Scientist: The target is UPF0235 protein ASD58_24225 from Burkholderiales: MSRSWCSPLPGGVRLAVQIQPNAKKTEVVGVLDDALKIKLAAQPIEGKANEALVKWLAGALGVSRSAVTLTHGQTNKKKLLEVTGVTLDDVGRLLNRSISV

The starting nanobody, numbered sequentially like the target: QVQLQESGGGLVQPGGSLRLSCAASGSISSDFRIGWYRQVPGKERELVATIKDSGVTNFADSARGRFTISRGNAKNTVYLQMNNLKPEDTAVYYCWSLKYSRGIIQTWGQGTQVTVSS

Structure prediction before any mutation:
């Protein structure tokens, strides 16, 4: 099964995320423009938003923060990340979290 | 609903070893990630090690190479073997599980104290 917002890597997954900062709590709201859209509880200050995104993804997927790497989009709302130690099924469950709420 | 019970904490000298156990009251067999966090007072809980139902493991940098994580044959117990312990490893260790169902569900144990001092 192919998803527009994530693809397999050796030992992990690459994913595209679009963030919306200044949220009250961090949550996945769905897929938009081939990216997983996440409302992010962080100020829209580039370094703070990126740090919060990496921390939240690591916690949500049950991996260390060093397993999550922001590879593109340090200054952009649309970001590319690589996560080791997870499968496409693991990452796909992030959508279940947004849909069930 | 999974309930988690830790054991095996204690006092150990630097360079020593401890084995923590986590007994789960429910099945941990599918769509689970289970493992260990630790917390030093005044700091956030940090991941130490996790293991998936598939057997794939993940470790914090501070634990990699010194700690191993495994599941028991009965699938209801998870072990953390901690070798070459250092004073920096002193913390409360919590068993933790993450179930991917209709959402992401975390479950925490009560914690067990590990103290590394001479």
């Amino acid at each position: 099964m192919s998803r527009s917002w994530c693809s397999p890597l050796p030992g992990g997954v690459r994913l595209a995320v679009q963030i919306q900062p200044n949220a009250k709590k961090t949550e996945v709201v769905g897929v938009l423009d081939d990216a997983l859209k996440i409302k992010l509880a962080a100020q829209p200050i580039e370094g703070k938003a990126n740090e919060a995104l990496v921390k939240w993804l690591a916690g949500a997927l049950g991996v260390s923060r060093s397993a999550v790497t922001l590879t593109h989009g340090q200054t952009n709302k649309k970001k590319l990340l690589e996560v080791t130690g997870v499968t496409l099924d693991d990452v796909g469950r992030l959508l279940n979290r947004s849909i069930s709420v | 609903q999974v309930q988690l019970q830790e054991s095996g904490g204690g006092l150990v000298q630097p360079g020593g070893s401890l084995r923590l156990s986590c007994a789960a009251s429910g099945s941990i067999s599918s769509d689970f990630r289970i493992g260990w966090y630790r917390q030093v007072p005044g700091k956030e809980r940090e991941l130490v090690a996790t293991i998936k139902d598939s057997g794939v493991t993940n470790f914090a940098d501070s634990a990699r190479g010194r700690f191993t994580i495994s599941r028991g044959n009965a699938k209801n117990t998870v072990y953390l073997q901690m070798n070459n312990l250092k004073p920096e490893d002193t913390a409360v260790y919590y068993c933790w599980s993450l179930k991917y169902s209709r959402g992401i569900i975390q479950t925490w144990g009560q914690g067990t104290q590990v103290t590394v001092s001479s």

Colleague: Every structure and effect here is a model's prediction, not a measurement, and real binding may differ.

Scientist: The first round swaps F32→Y and L98→R in the nanobody. F32 has no steady contact, while L98 rests against target L61. What happens?

Colleague: The variant is less likely to bind, by the model, and has no reliable placement. Losing leucine's nonpolar contact could be responsible.

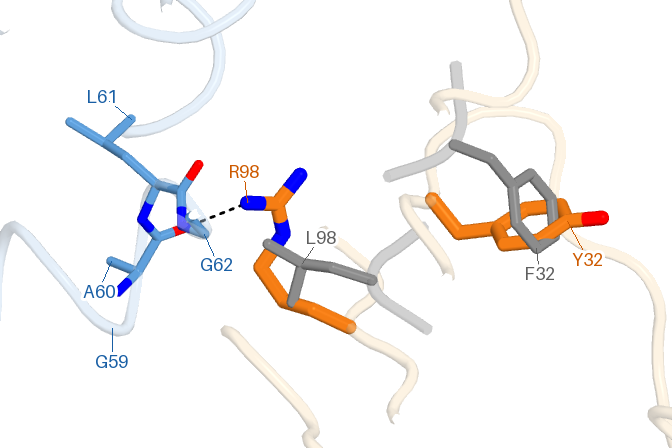
L98→R and F32→Y near target G59 to G62, with old side chains gray, new ones orange and target residues blue. Dashes in these pictures mark polar contacts in a single prediction; the discussion ignores those that don't recur across predictions.

Scientist: And those swaps plus I105→T, at a position without steady contact?

Colleague: That is also predicted to diminish binding. Threonine doesn't restore a convincing complex, so the starting design remains the incumbent.

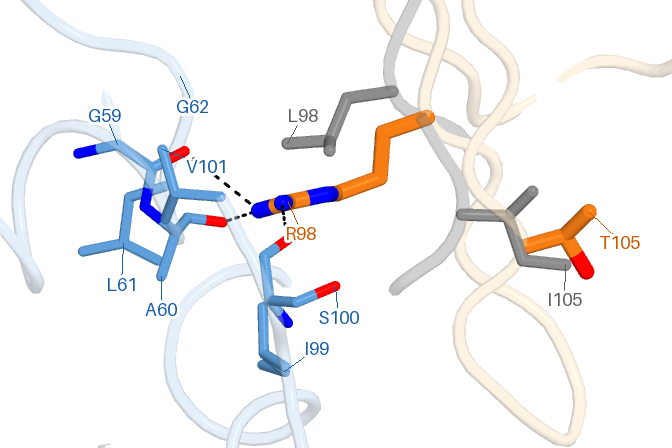
L98→R and I105→T with target G59 to G62 and I99 to V101.

Scientist: Next come F32→Y, K52→N and Q106→T. Of these, only K52 engages the target, packing against D90 in a salt bridge.

Colleague: The set is predicted to boost binding greatly and becomes the incumbent. Y32 leans on target R93, N52 hydrogen-bonds to D90, and T106 makes no lasting contact. Binder D53 gains a salt bridge to R93, despite nearing the like-charged D90, and binder V56 meets target G85. Binder Y100 loses its hydrogen bonds with L61 and R93. Shorter asparagine may let CDR2 settle closer, but no swap earns sole credit.

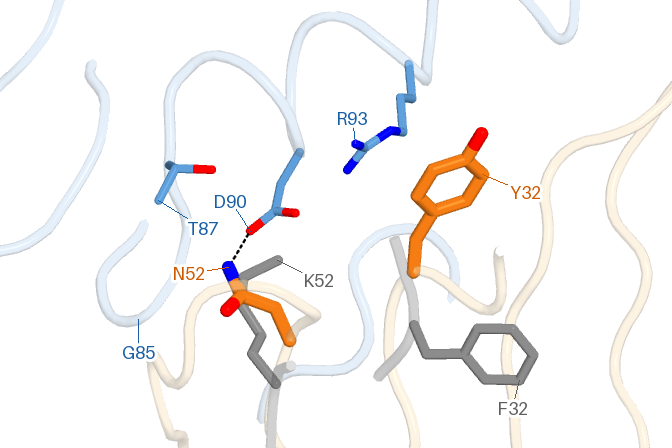
K52→N and F32→Y near target G85, D90 and R93.

Scientist: On this incumbent, what about L98→R and I105→T? L98 still touches target L61, and I105 nothing consistently.

Colleague: They are predicted to be harmless, with no real gain, and aren't kept. R98 packs against target A60 and hydrogen-bonds to the G59 and A60 backbone, while binder R33 gains a bond to G62's backbone. These may offset the lost leucine contact.

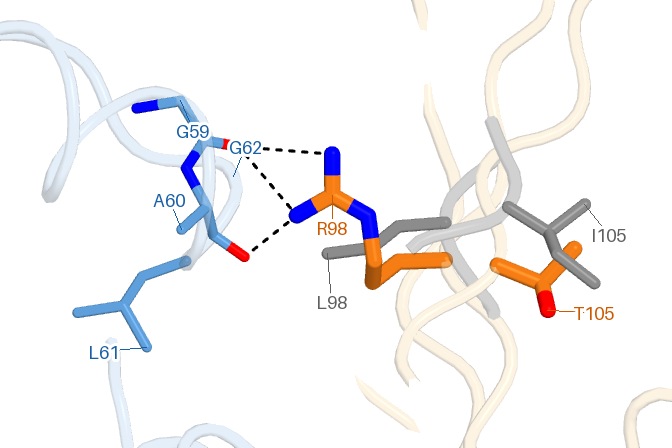
L98→R and I105→T with target G59 to G62.

Scientist: Now Y32→F, F59→Y and I104→D. Y32 lies against target R93, F59 grazes S64, and I104 has no steady partner.

Colleague: The model makes this one less likely to bind. D104 forms a salt bridge with target R97 and Y59 still grazes S64, but F32 only brushes R93. The new charge pair may not repay that weakened packing.

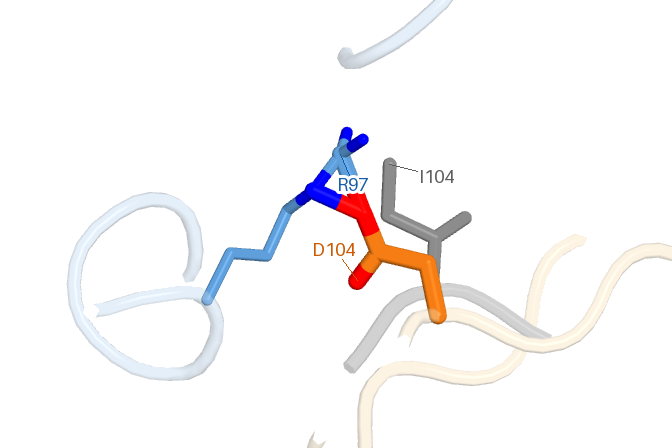
I104→D beside target R97.

Scientist: How about D31→L, N52→K and N58→A? D31 is now unpartnered, N52 bonds to target D90, and N58 touches V63 and hydrogen-bonds to S64, including its backbone.

Colleague: They are predicted to be very harmful, leaving no dependable complex. Alanine lacks a polar side chain for S64, and lysine may undo the closer CDR2 fit.

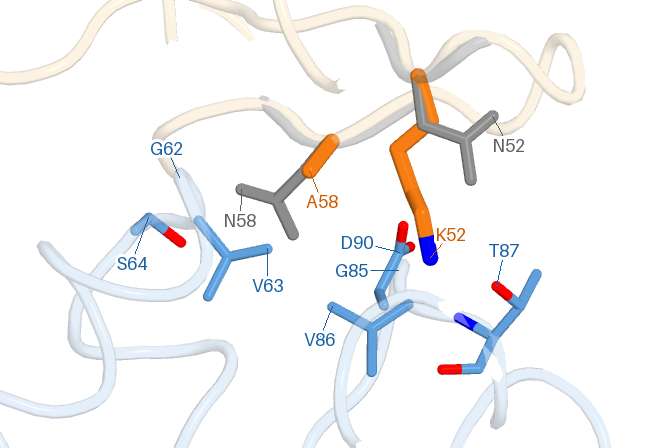
N58→A and N52→K near target S64 and D90, overlaid on the earlier pose.

Scientist: Take Y32→W, R33→L and T50→N. Y32 meets target R93, and T50 bonds to G62's backbone. R33 packs against G62, bonds to the L61 and G85 backbone, and forms a salt bridge with D90.

Colleague: Predicted binding falls sharply, with no trustworthy placement. Leucine offers neither arginine's charge nor its hydrogen-bond donors, making it one plausible culprit.

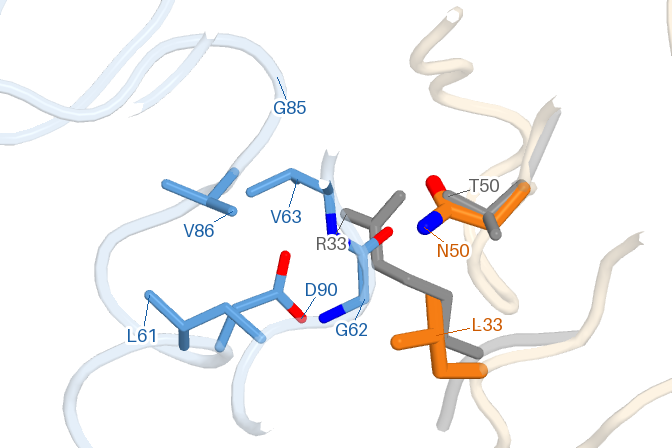
R33→L and T50→N near target G62 and D90, overlaid on the earlier pose.

Scientist: What of N58→F and Y100→G? N58 holds target V63 and S64, while Y100 packs against R93 and bonds to A60's backbone.

Colleague: By the model, binding becomes far less likely, and the arrangement is uncertain. Glycine removes the ring beside R93, and phenylalanine may crowd the target loop.

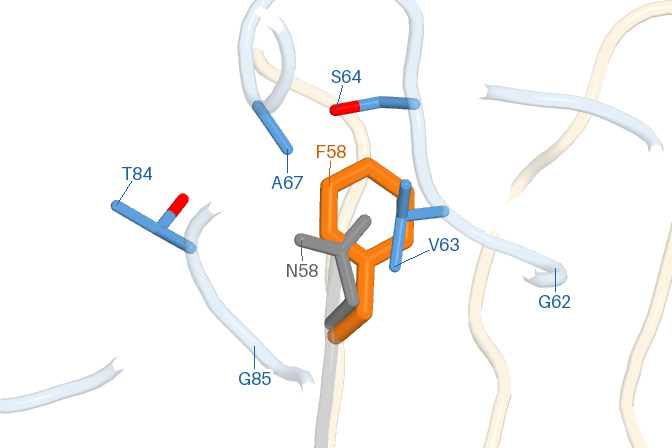
N58→F near target V63 and S64, overlaid on the earlier pose.

Scientist: Then R33→I, T50→D and N52→Y, where R33 and N52 hold target D90 and T50 bonds to G62?

Colleague: These are predicted to diminish binding severely, and no clear complex emerges. Removing a positive charge and adding a negative one probably suits this patch of carbonyls and aspartate poorly.

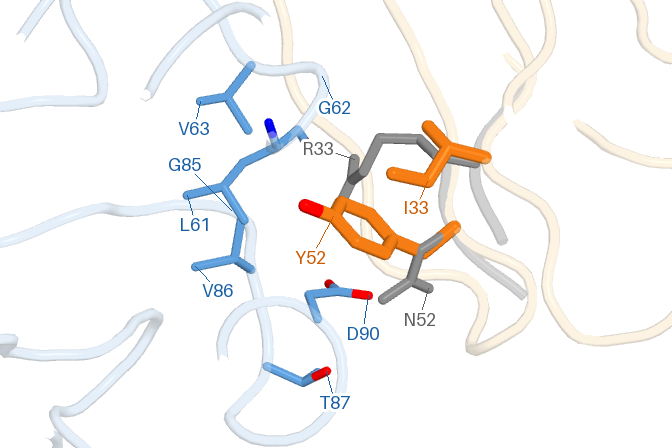
R33→I and N52→Y around target D90, overlaid on the earlier pose.

Scientist: Consider Y32→D, N52→H and F59→K. The old residues pack against target R93, bond to D90 and skim S64, respectively.

Colleague: The prediction is that they are very harmful, with no reliable docking. Aspartate could attract R93, but lacks tyrosine's flat face for it to lie against, which may contribute.

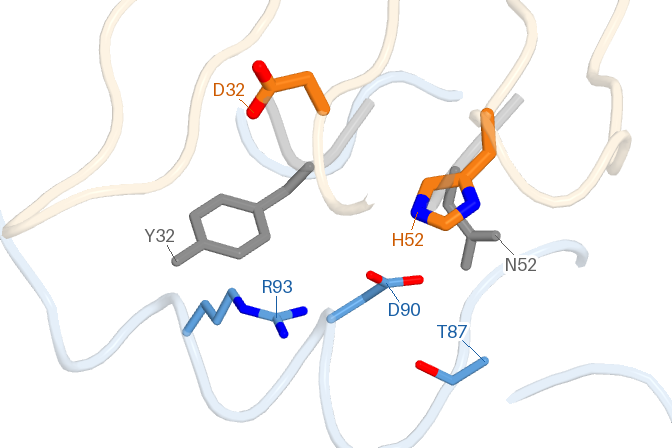
N52→H and Y32→D near target D90 and R93.

Scientist: And R33→G, Y100→H and I104→D? R33 bridges target D90 and nearby backbone, Y100 touches A60 and R93, and I104 is unengaged.

Colleague: That variant is much less likely to bind, by the model, which cannot place it securely. Glycine abandons all of R33's side-chain bonds, possibly too much for the other swaps to replace.

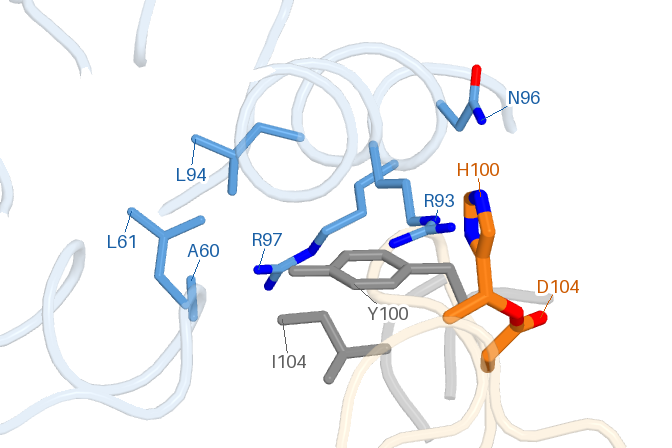
Y100→H and I104→D near target R93 and R97, overlaid on the earlier pose.

Scientist: Next are V56→Y, N58→Y and I104→V. V56 rests on target G85, N58 on V63 and S64, and I104 on nothing steadily.

Colleague: They are predicted to diminish binding greatly, leaving the geometry unresolved. Neighbouring tyrosines may be too bulky where CDR2 approaches the target's backbone.

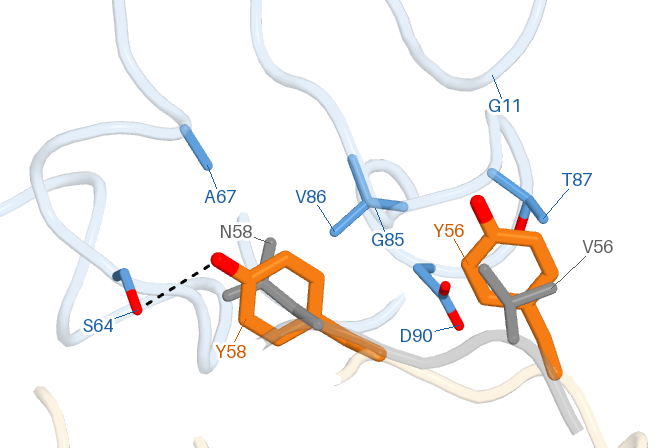
N58→Y and V56→Y near target S64 and G85.

Scientist: What about Y32→D, T50→Q and I104→Y? Y32 contacts target R93, T50 bonds to G62, and I104 has no regular partner.

Colleague: Again the model finds binding far less likely and offers no firm placement. The ring at 32 is gone, and glutamine may overshoot the backbone that threonine reaches.

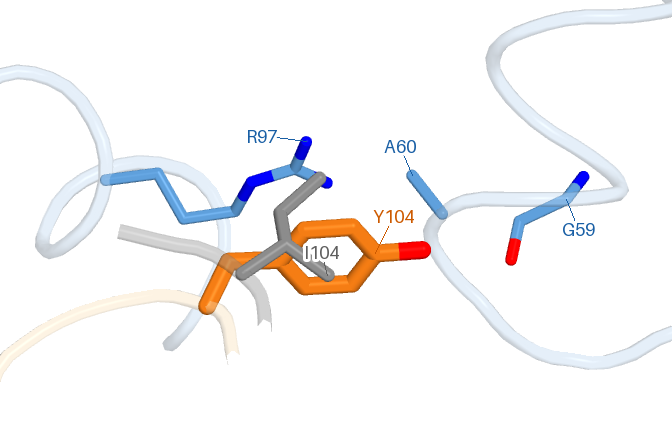
I104→Y near target A60 and R97, overlaid on the earlier pose.

Scientist: Suppose R33→P and N58→S go in together. R33 grips target D90 and nearby backbone, and N58 meets V63 and S64.

Colleague: The pair is predicted to be very harmful, without a credible complex. Serine can still hydrogen-bond, whereas proline cannot donate such bonds and constrains the backbone, so proline is the likelier cause.

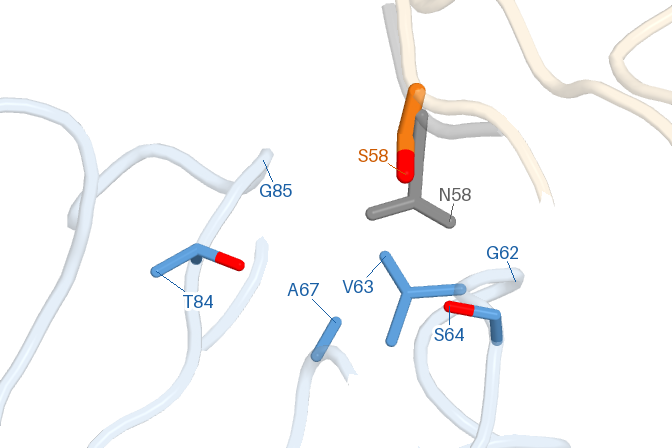
N58→S near target V63 and S64, overlaid on the earlier pose.

Scientist: How do R33→F, Y100→K and R102→V fare? R33 pairs with target D90, Y100 touches A60 and R93, and R102 has no stable contact.

Colleague: Predicted binding drops steeply, and no placement is convincing. Phenylalanine cannot pair with D90, and lysine may repel R93.

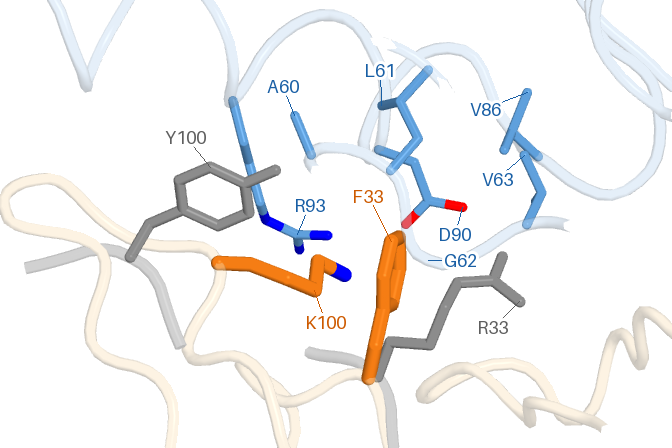
R33→F and Y100→K near target D90 and R93, overlaid on the earlier pose.

Scientist: Now D53→N, L98→I and Y100→K. D53 pairs with target R93 and sits near D90, L98 touches L61, and Y100 contacts A60 and R93.

Colleague: This design is far less likely to bind, by the model, and its position is uncertain. Target R93 would lose an acidic partner and an aromatic one while gaining a positive neighbour, a plausible explanation.

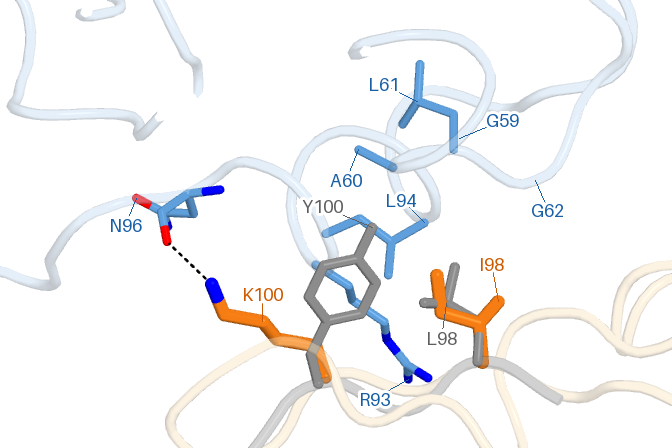
Y100→K and L98→I near target L61 and R93.

Scientist: What about N58→S, L98→R and I105→T? N58 meets target V63 and S64, L98 touches L61, and I105 is unpartnered.

Colleague: They are predicted to boost binding, giving a new incumbent. S58 keeps the V63 packing and the bond to S64's backbone, R98 bonds to the G59 and A60 backbone, and T105 brushes target S100. Binder R33 trades its L61 backbone bond for G62, and Y100 loses its bond to A60. Binder I104 now packs against target R93 and makes a backbone bond with target S98.

The swaps at 98 and 105 were neutral without N58→S, so serine appears to tip the balance, perhaps by letting the surfaces sit closer.

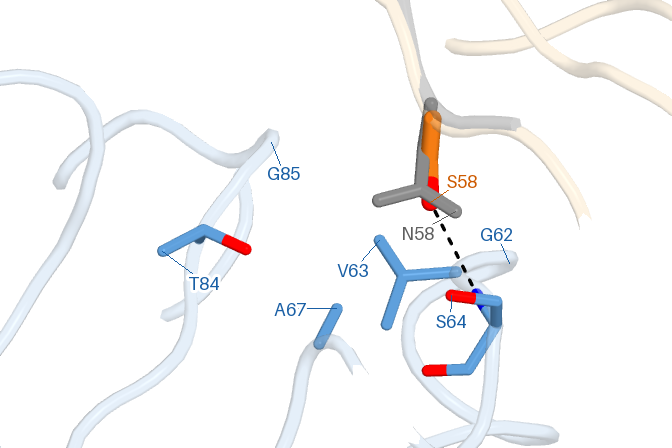
N58→S beside target V63 and S64.

Scientist: From there, R33→I and N52→R? Both old residues hold target D90, and R33 also bonds to the G62 and G85 backbone.

Colleague: They are predicted to be very harmful, with no dependable complex. An arginine at 52 apparently cannot substitute, perhaps because it misses those backbone groups.

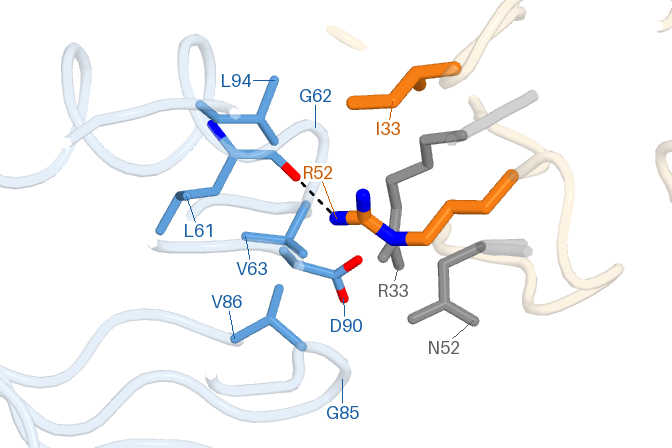
R33→I and N52→R near target G62, G85 and D90.

Scientist: And D31→L with K99→R, where neither old residue has a steady target contact?

Colleague: The pair is predicted to be helpful and is kept. Neither new residue holds the target either. Binder D53 is no longer close to target D90, possibly easing repulsion, while binder I104 loses its bond to target S98. The contacts don't really explain the gain.

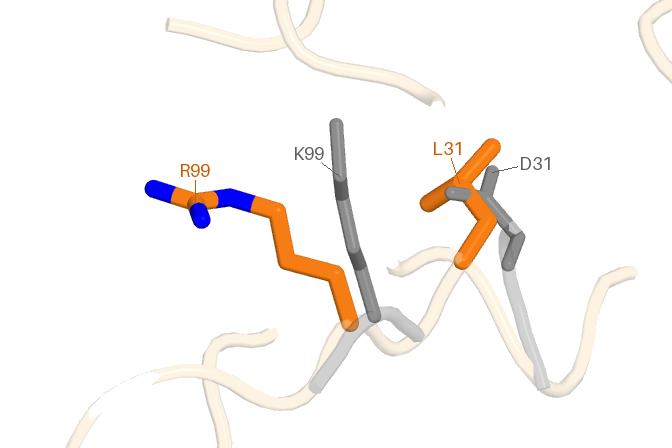
D31→L and K99→R, with no target residue close enough to draw.

Scientist: Which design comes out best?

Colleague: That last one, far more likely to bind than the start, by the model, and with a confidently predicted interface. It carries D31→L, F32→Y, K52→N, N58→S, L98→R, K99→R, I105→T and Q106→T: QVQLQESGGGLVQPGGSLRLSCAASGSISSLYRIGWYRQVPGKERELVATINDSGVTSFADSARGRFTISRGNAKNTVYLQMNNLKPEDTAVYYCWSRRYSRGITTTWGQGTQVTVSS

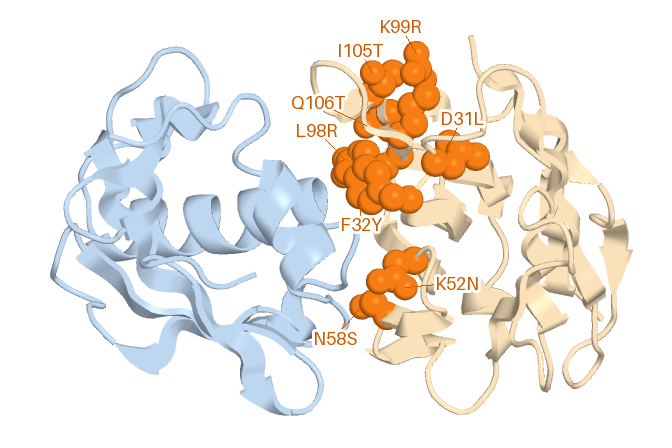
The final complex, target pale blue and binder pale orange, with side chains changed from the start as orange spheres.

Scientist: So what does this target want from a binder?

Colleague: The predictions favor arginine at binder 33, reaching target D90 and the G62 and G85 backbone. Every variant replacing it fares much worse, though always alongside other swaps. They favor compact polar residues in CDR2, with T50 for target G62, N52 for D90 and S58 for S64, plus a modest V56 against G85.

Target R93 suits packing from binder Y32, Y100 and I104, while binder R98 supplies hydrogen bonds to the G59 and A60 backbone. Binder L47 and W96 cover target G62, and framework E44 and D61 meet target K55 and S66. The predictions argue against bulky residues at 50, 52, 56 or 58, against losing the tyrosines beside R93, and against assuming that an added salt bridge is enough.